Interviewer: The target is a helix-turn-helix transcriptional regulator from an unclassified Symploca.

Target sequence: MNKGAIIQDLREEKGLSRDEVVRRNPYWSYQAWGRLERGERQLAVDEIEEVAIALSISNKELLEKLGLLD

Starting antibody Fv: VH: QVQLVQSGAEVRKPGASVTVSCKTSGYDITTADTVWVRQAPGQGLEWMGVIERNYGYTYFAQKFKGRVTLTRDTSTSTVFMELSSLRSDDTAIYYCARQPGNAPGVELPGAYDFWGQGTLVTVSS VL: DIVMTQSPLSLPVTPGEAASISCRSSQSLLAEDGYTYLDWYLQKPGQSPQLLIYLASNRFTGVPHRFSGSGSGTEFTLKISRVEAEDVGVYYCMQSLQGYTFGQGTKVEIK

In silico complex, binder last:
């Protein structure tokens, strides 16, 4: 599963709409978040925190779900 | 005052590359996305791509993937569009535009509020 | 891609008359946030495009009140209540929901 699909699943599991995650962290535009979820956009390592803020989860939880921690 | 000022007209032969600059003023280019749109003679507007405000990632229309590069220099407030492997049907006016998105105090989540004056690129053999 | 279709493509008008331009999208432009990602631009002769209407119905700063946008879902209308000579040019709708797609343009000119 690509990173975008995992991020989408996490958002949906928390019952969040895409506009709500953008409001939680205005680092993201609605379009950029959409590109991220659809796998049309890379996610830089420095951007992990920005996703975690938008989803209201810890960096560690996000990294675990993305398969970036052992 | 927000302003986007583009570099001057260019003439190229097929197979060459061209770079168009877009110098911004009146805002910090790390606060808004910069988009590129072109218009061939007598034709409508065609969306090309975007360079995102924070990290500078790019996204392109499928037609232009592999031929267009967007970069920026935040110290000079300038965005650069390079189009390579030019063909005669790349003759067009190229515009840069600002997409402020969810910037604080601005509610334009998808619209382009300010545009450059356009740069004519002519590709002829 | 979301296809944007405008009609008419050419619209000759008499100054002081109303004008109406339609735009149709191949899929709904209404997003989960409750916004409709449809914008209108005017390109006057020899000029860059300029924003008129954003999110279907909101006039951009400095746009005269004779311009109004309406519509939702897949069908949208730009109205000019009383056309002035300065309103000539090509009008474009654009969607920004997924990708970015312009309509073909509607040329408004004085007859």
């Amino acid at each position: 599963m690509n990173k975008g699909a995992i991020i989408q699943d996490l958002r949906e599991e928390k019952g969040l709409s895409r506009d709500e995650v953008v409001r939680r962290n205005p680092y993201w535009s609605y379009q950029a978040w959409g590109r991220l979820e659809r796998g049309e956009r890379q996610l830089a390592v420095d951007e992990i925190e920005e996703v975690a803020i938008a989803l209201s989860i810890s960096n560690k939880e996000l990294l675990e779900k993305l398969g970036l921690l052992d | 005052q927000v302003q986007l000022v583009q570099s001057g007209a260019e003439v190229r032969k097929p197979g060459a590359s061209v770079t168009v600059s877009c110098k911004t003023s009146g805002y910090d280019i790390t606060t808004a996305d910069t988009v590129w749109v072109r218009q061939a003679p007598g034709q409508g507007l065609e969306w090309m791509g975007v360079i995102e405000r924070n990290y500078g990632y790019t996204y392109f229309a499928q037609k232009f993937k592999g031929r267009v590069t967007l970069t920026r220099d935040t110290s000079t407030s300038t965005v650069f569009m390079e189009l390579s492997s030019l063909r005669s049907d790349d003759t067009a006016i190229y515009y840069c535009a600002r997409q402020p998105g969810n910037a604080p105090g601005v509610e334009l989540p998808g619209a382009y509020d300010f545009w450059g004056q356009g740069t004519l690129v002519t590709v002829s053999s | 891609d979301i296809v944007m279709t405008q009609s008419p493509l050419s619209l000759p008008v008499t100054p002081g008359e109303a004008a109406s331009i339609s735009c149709r999208s191949s899929q709904s432009l209404l997003a989960e946030d409750g916004y409709t990602y449809l914008d209108w631009y005017l390109q006057k002769p020899g000029q860059s495009p300029q924003l008129l209407i954003y999110l279907a119905s909101n006039r951009f700063t400095g746009v005269p009140h004779r311009f109004s946008g309406s519509g939702s879902g897949t069908e949208f209308t730009l109205k000019i209540s009383r056309v002035e000579a300065e309103d000539v040019g090509v009008y474009y709708c654009m969607q920004s929901l997924q990708g970015y797609t312009f309509g073909q343009g509607t040329k408004v000119e004085i007859k």

Designer: Every structure and every effect on binding here is predicted by a model, not measured.

Interviewer: With residues numbered sequentially along each chain, the first step is H:Y59W. What happens?

Designer: H:Y59 rests against target R35 and E40. Tryptophan comes out about level in the prediction, so the starting design remains the running best. The larger ring keeps R35 but loses E40, apparently offering no net advantage.

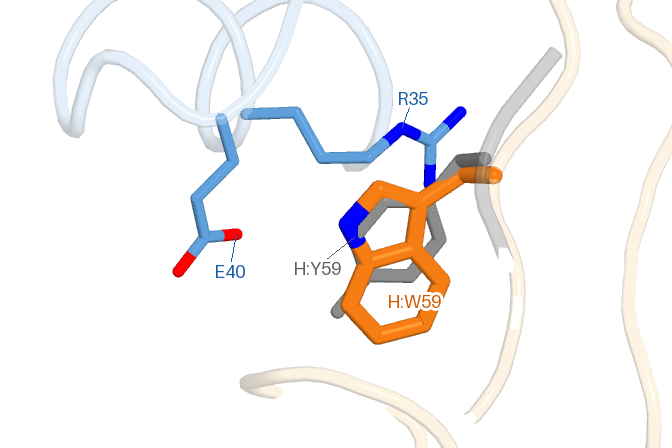
H:Y59W beside target R35 and E40, with the old side chain gray, the new one orange and target residues blue. These views use one predicted model apiece and draw its polar contacts as dashes; only those that persist from model to model count as bonds in the text.

Interviewer: What about H:Y59L together with L:S96N?

Designer: H:Y59 again starts against target R35 and E40, while the backbone of L:S96 hydrogen-bonds to target Q31. The pair is a predicted loss. The variant has no reliable placement on the target, so contacts cannot tell us which replacement is responsible.

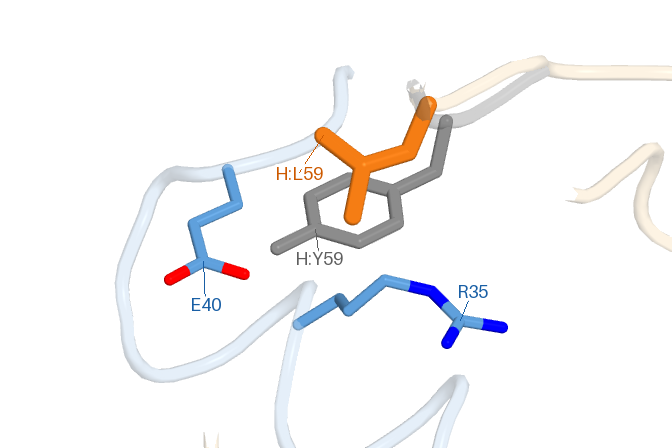
H:Y59L with target R35 and E40.

Interviewer: How do H:E52P and H:N102D fare?

Designer: H:E52 forms salt bridges with target R35 and R41 and touches A32. H:N102 touches target V22 and hydrogen-bonds to the W28 backbone. This step comes out behind in the prediction, with an uncertain pose. Proline cannot make those salt bridges, a plausible cost, though the aspartate may also contribute.

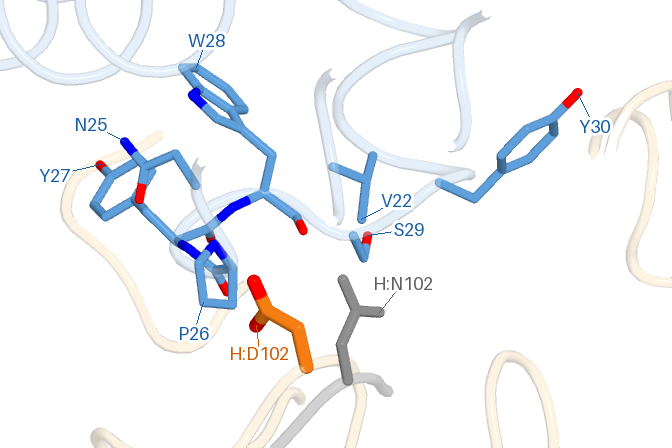
H:N102D overlaid on the earlier pose, near target V22, W28 and Y30.

Interviewer: And L:G99D with L:Y100L?

Designer: In CDR-L3, L:G99 has no steady partner and L:Y100 lies against target Q31. The result is a predicted gain, and both replacements enter the running best.

The leucine only grazes Q31, and the aspartate sits near target E40, a like charge, so the local contacts don't explain the gain. Elsewhere, H:Y57 trades contact with target R41 for a hydrogen bond to D46, and H:R53 leans on target Y27 instead of bonding to its backbone. The antibody may be settling differently.

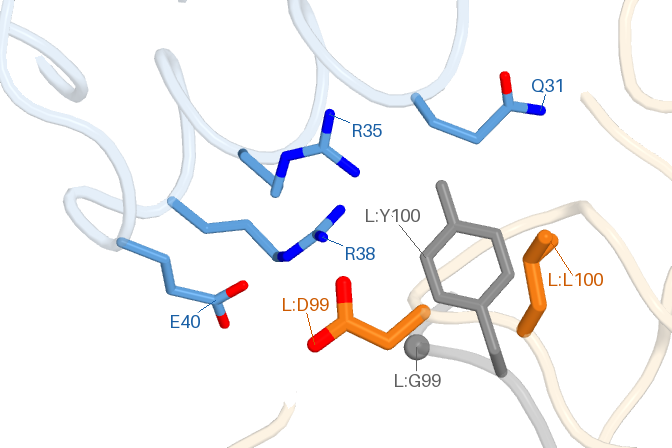
L:G99D and L:Y100L with target Q31, R35, R38 and E40.

Interviewer: What do H:D33S and H:N54K do?

Designer: H:D33, in CDR-H1, hydrogen-bonds to target S29, and H:N54, in CDR-H2, touches target Y27. The pair is computed to be strongly unfavorable. No dependable pose emerges. Serine might fail to keep the hydrogen bond, or lysine might fit poorly beside Y27, but the effects can't be separated.

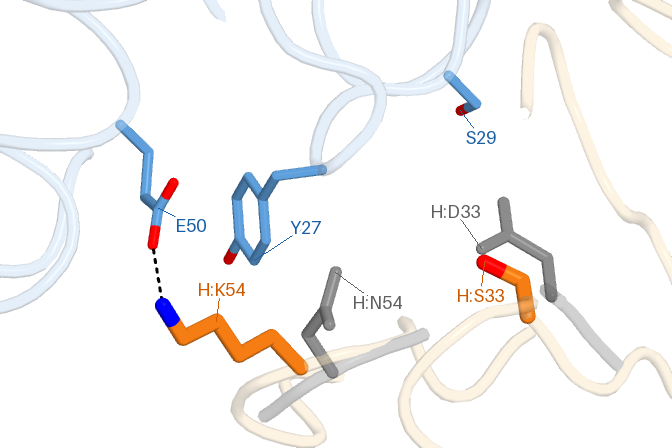
H:D33S and H:N54K with target Y27, S29 and E50.

Interviewer: Next comes L:Y37N with L:S96N.

Designer: L:Y37 lies against target Y30, and L:S96 has its backbone bond to target Q31. The variant falls behind the running best in the prediction. L:N37 only brushes target R18 and Y30, L:N96 hardly reaches Q31, and H:D33 loses its bond to target S29. Reduced aromatic packing and lost hydrogen bonds could both matter. L:S96N has now appeared in two losses, though never alone.

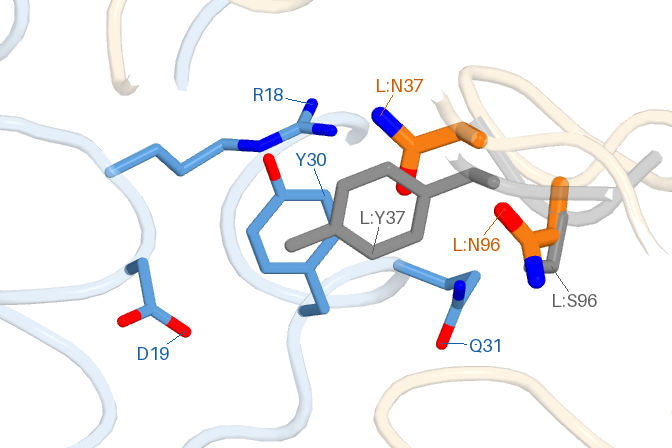
L:Y37N and L:S96N with target R18, D19, Y30 and Q31.

Interviewer: What about H:E52T and L:E32D?

Designer: H:E52 pairs with target R35 and R41, though it also lies near the acidic E47. L:E32 forms a salt bridge with target R11 and touches S17. The predicted loss is large, and the new contacts are uncertain. The light-chain replacement preserves its charge, whereas threonine removes the charge facing two arginines, making it the likelier cause.

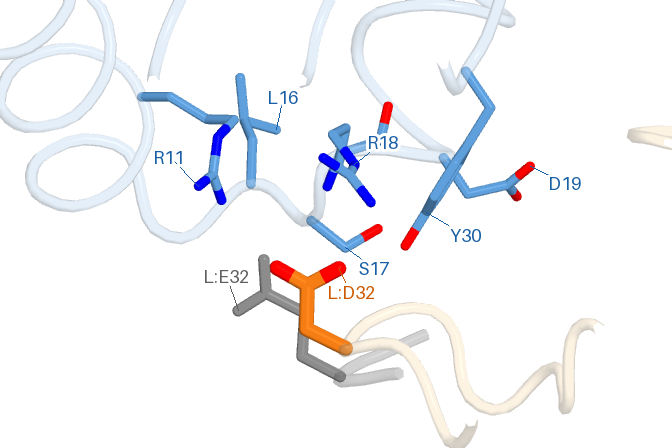
L:E32D overlaid on the earlier pose, near target R11, S17 and R18.

Interviewer: And H:E52W combined with L:Q98D?

Designer: H:E52 holds those same arginines, while L:Q98 just skims target Q31 and R38. This comes out far behind in the prediction, without a trustworthy pose. A bulky neutral ring probably substitutes poorly for the salt bridges, although L:Q98D could share the blame.

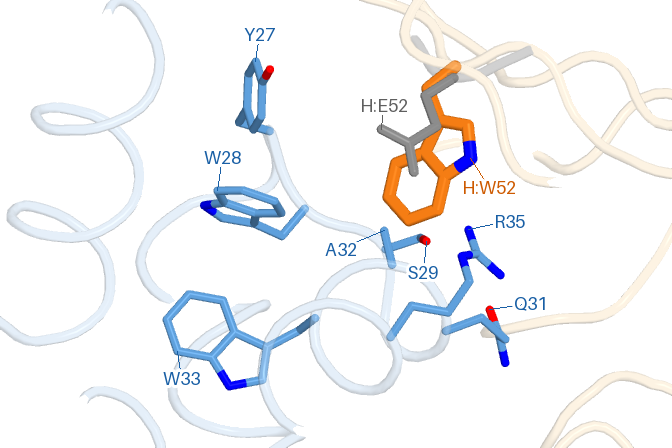
H:E52W overlaid on the earlier pose, near target S29, A32 and R35.

Interviewer: What does H:P109G do by itself?

Designer: This CDR-H3 proline makes only glancing contact with target Y30 and Q31. Glycine is computed to be unfavorable. It still grazes Q31, but contacts vanish elsewhere: H:D33 with target S29, H:R53 with target Y27, and H:Y55 with target D46. H:R53 does gain a bond to the target W28 backbone. Proline's rigidity may hold the loop in a shape that supports the wider interface.

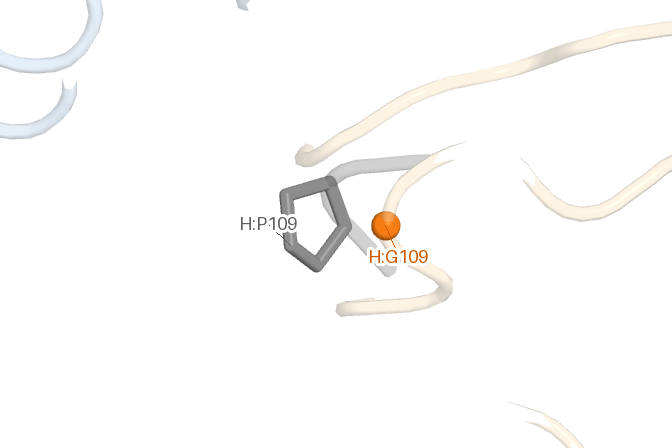
H:P109G, with no target residue close enough to be drawn.

Interviewer: How about H:E52K with H:Y59F?

Designer: Both original residues meet target R35, with H:E52 also bridging to R41 and H:Y59 touching E40. The prediction shows a large loss and no settled pose. Lysine would put a positive charge beside two arginines, so repulsion is a reasonable inference. The effect of removing the tyrosine hydroxyl isn't isolated.

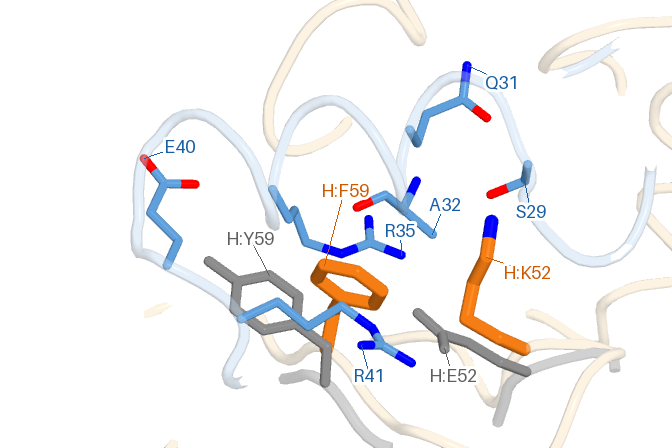
H:E52K and H:Y59F overlaid on the earlier pose, near target R35, E40 and R41.

Interviewer: What follows from H:N102L and L:Y35F?

Designer: In the running best, H:N102 hydrogen-bonds to target D19, and L:Y35 rests against that same residue. Together the replacements give a predicted loss. Leucine lies against target V22 and R23, while phenylalanine has no steady contact. H:E107 gains a salt bridge to R23, but H:R53 loses its hold on target P26 and Y27. Both replacements remove polar groups near D19, which may suit its carboxylate poorly.

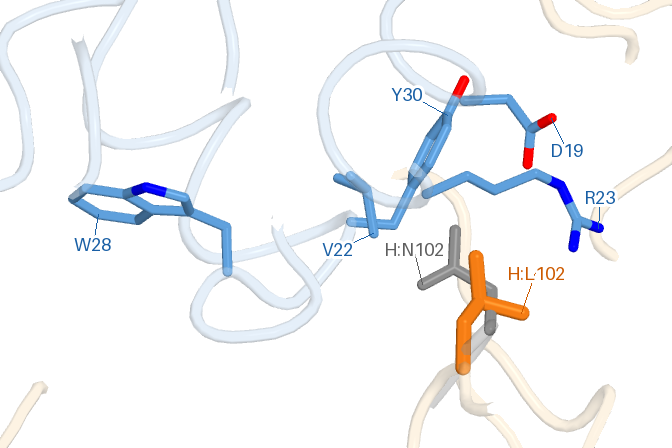
H:N102L with target D19, V22 and R23.

Interviewer: And H:Y55K with L:E32D?

Designer: H:Y55 lies against target Y27, D46 and E47, and L:E32 meets target R11 and S17. This pair comes out ahead in the prediction and is carried forward.

Lysine keeps contact with Y27 and D46 and adds a hydrogen bond to the D46 backbone. A positive side chain plausibly suits this acidic patch, though it can't take sole credit. L:D32 retains both the R11 salt bridge and the S17 contact, which further suggests that H:E52T drove the earlier loss involving L:E32D.

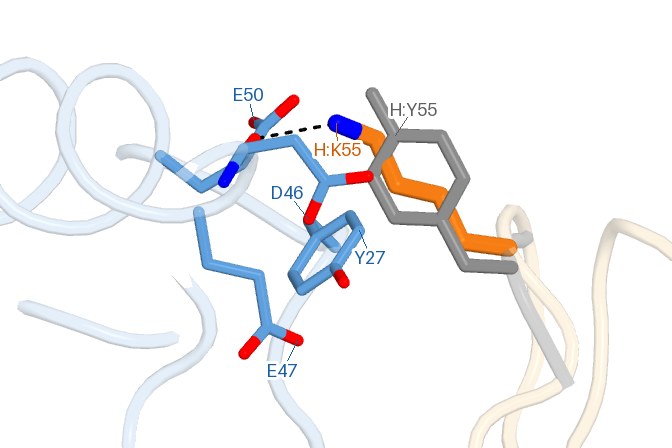
H:Y55K with target Y27, D46, E47 and E50.

Interviewer: What does H:N102R do by itself?

Designer: H:N102 now hydrogen-bonds to target D19 and touches R23. Arginine is computed to be favorable and joins the running best. It contacts both residues and forms a salt bridge with D19, which seems to outweigh the like charge of R23. Farther away, H:N54 gains a bond to the target Y27 backbone and L:D99 a salt bridge to target R38, so some benefit may be indirect.

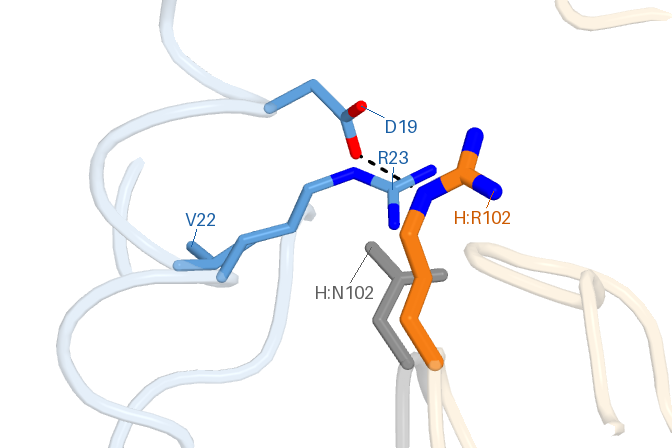
H:N102R with target D19, V22 and R23.

Interviewer: How do H:K55F and H:Q99L fare?

Designer: H:K55 touches target Y27 and by now forms a salt bridge with D46. H:Q99, in CDR-H3, hydrogen-bonds to target Q31. The step brings a large predicted loss, leaving the pose unresolved. Neither hydrophobic side chain can supply the polar interaction it replaces, so either or both may be responsible.

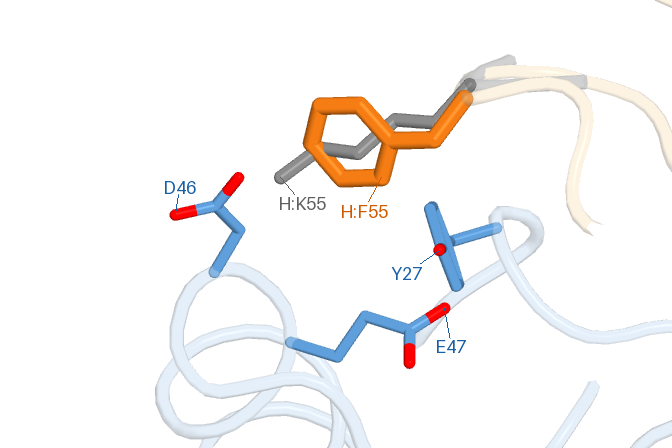
H:K55F with target Y27, D46 and E47.

Interviewer: And H:K55L with L:D99G?

Designer: H:K55 has the same contacts, and L:D99 now forms salt bridges with target R35 and R38. The combination is computed to be strongly unfavorable. Leucine touches only target E47, glycine scarcely meets Q31 and R38, and H:Y57 loses its bond to target D46. Removing charge pairs at two sites probably explains the loss, though their shares are unknown.

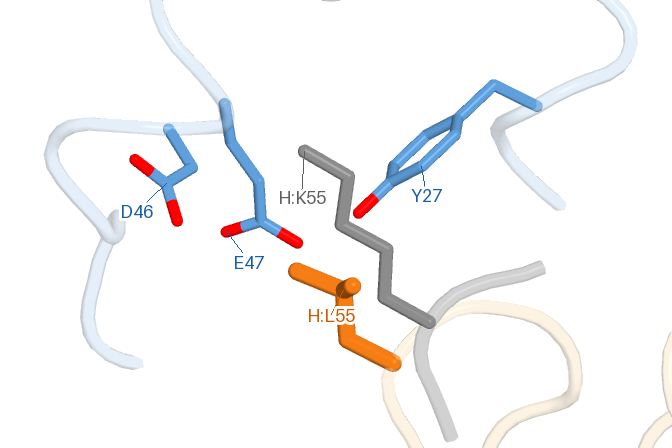
H:K55L with target Y27, D46 and E47.

Interviewer: Which design is best overall?

Designer: The one carrying H:Y55K, H:N102R, L:E32D, L:G99D and L:Y100L. It comes out far ahead of the start in the prediction, with a confidently modelled interface.

Its sequence is: VH: QVQLVQSGAEVRKPGASVTVSCKTSGYDITTADTVWVRQAPGQGLEWMGVIERNKGYTYFAQKFKGRVTLTRDTSTSTVFMELSSLRSDDTAIYYCARQPGRAPGVELPGAYDFWGQGTLVTVSS VL: DIVMTQSPLSLPVTPGEAASISCRSSQSLLADDGYTYLDWYLQKPGQSPQLLIYLASNRFTGVPHRFSGSGSGTEFTLKISRVEAEDVGVYYCMQSLQDLTFGQGTKVEIK

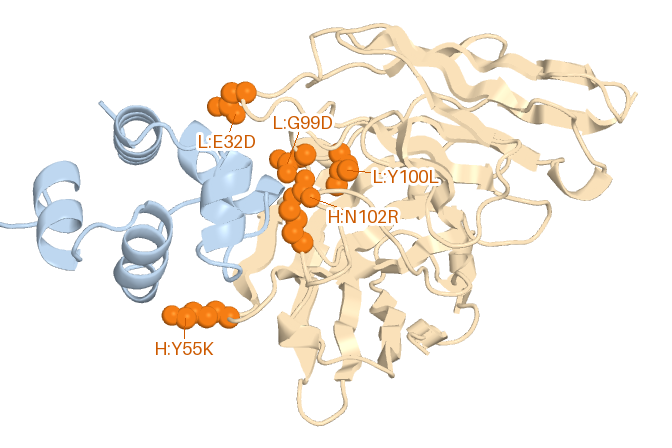
The whole final complex, with the target pale blue, the binder pale orange and side chains that differ from the start as orange spheres.

Interviewer: What does this target want from a binder?

Designer: The predictions favor charges matched patch by patch. That means acids at H:52 for target R35 and R41, at L:99 for target R35 and R38, and at L:32 for target R11, where either acid makes the salt bridge. It also means lysine at H:55 beside target D46 and arginine at H:102 beside target D19. Only that arginine's gain comes from a single replacement.

Around these, the favored design keeps hydrogen bonds from H:D33 to target S29, from H:Y57 to target D46, and from H:Q99 and the L:S96 backbone to target Q31. It has aromatic rings at L:37 against target Y30 and at H:59 against target R35, where tryptophan does about as well as tyrosine. The ring at L:100 appears dispensable, at least alongside L:D99.

The predictions argue against exchanging H:P109 for glycine, however light its contacts look. With the caution that the evidence comes from paired replacements, they also discourage removing the acid at H:52 or putting hydrophobic side chains in place of the polar partners of target D19, Q31 and D46.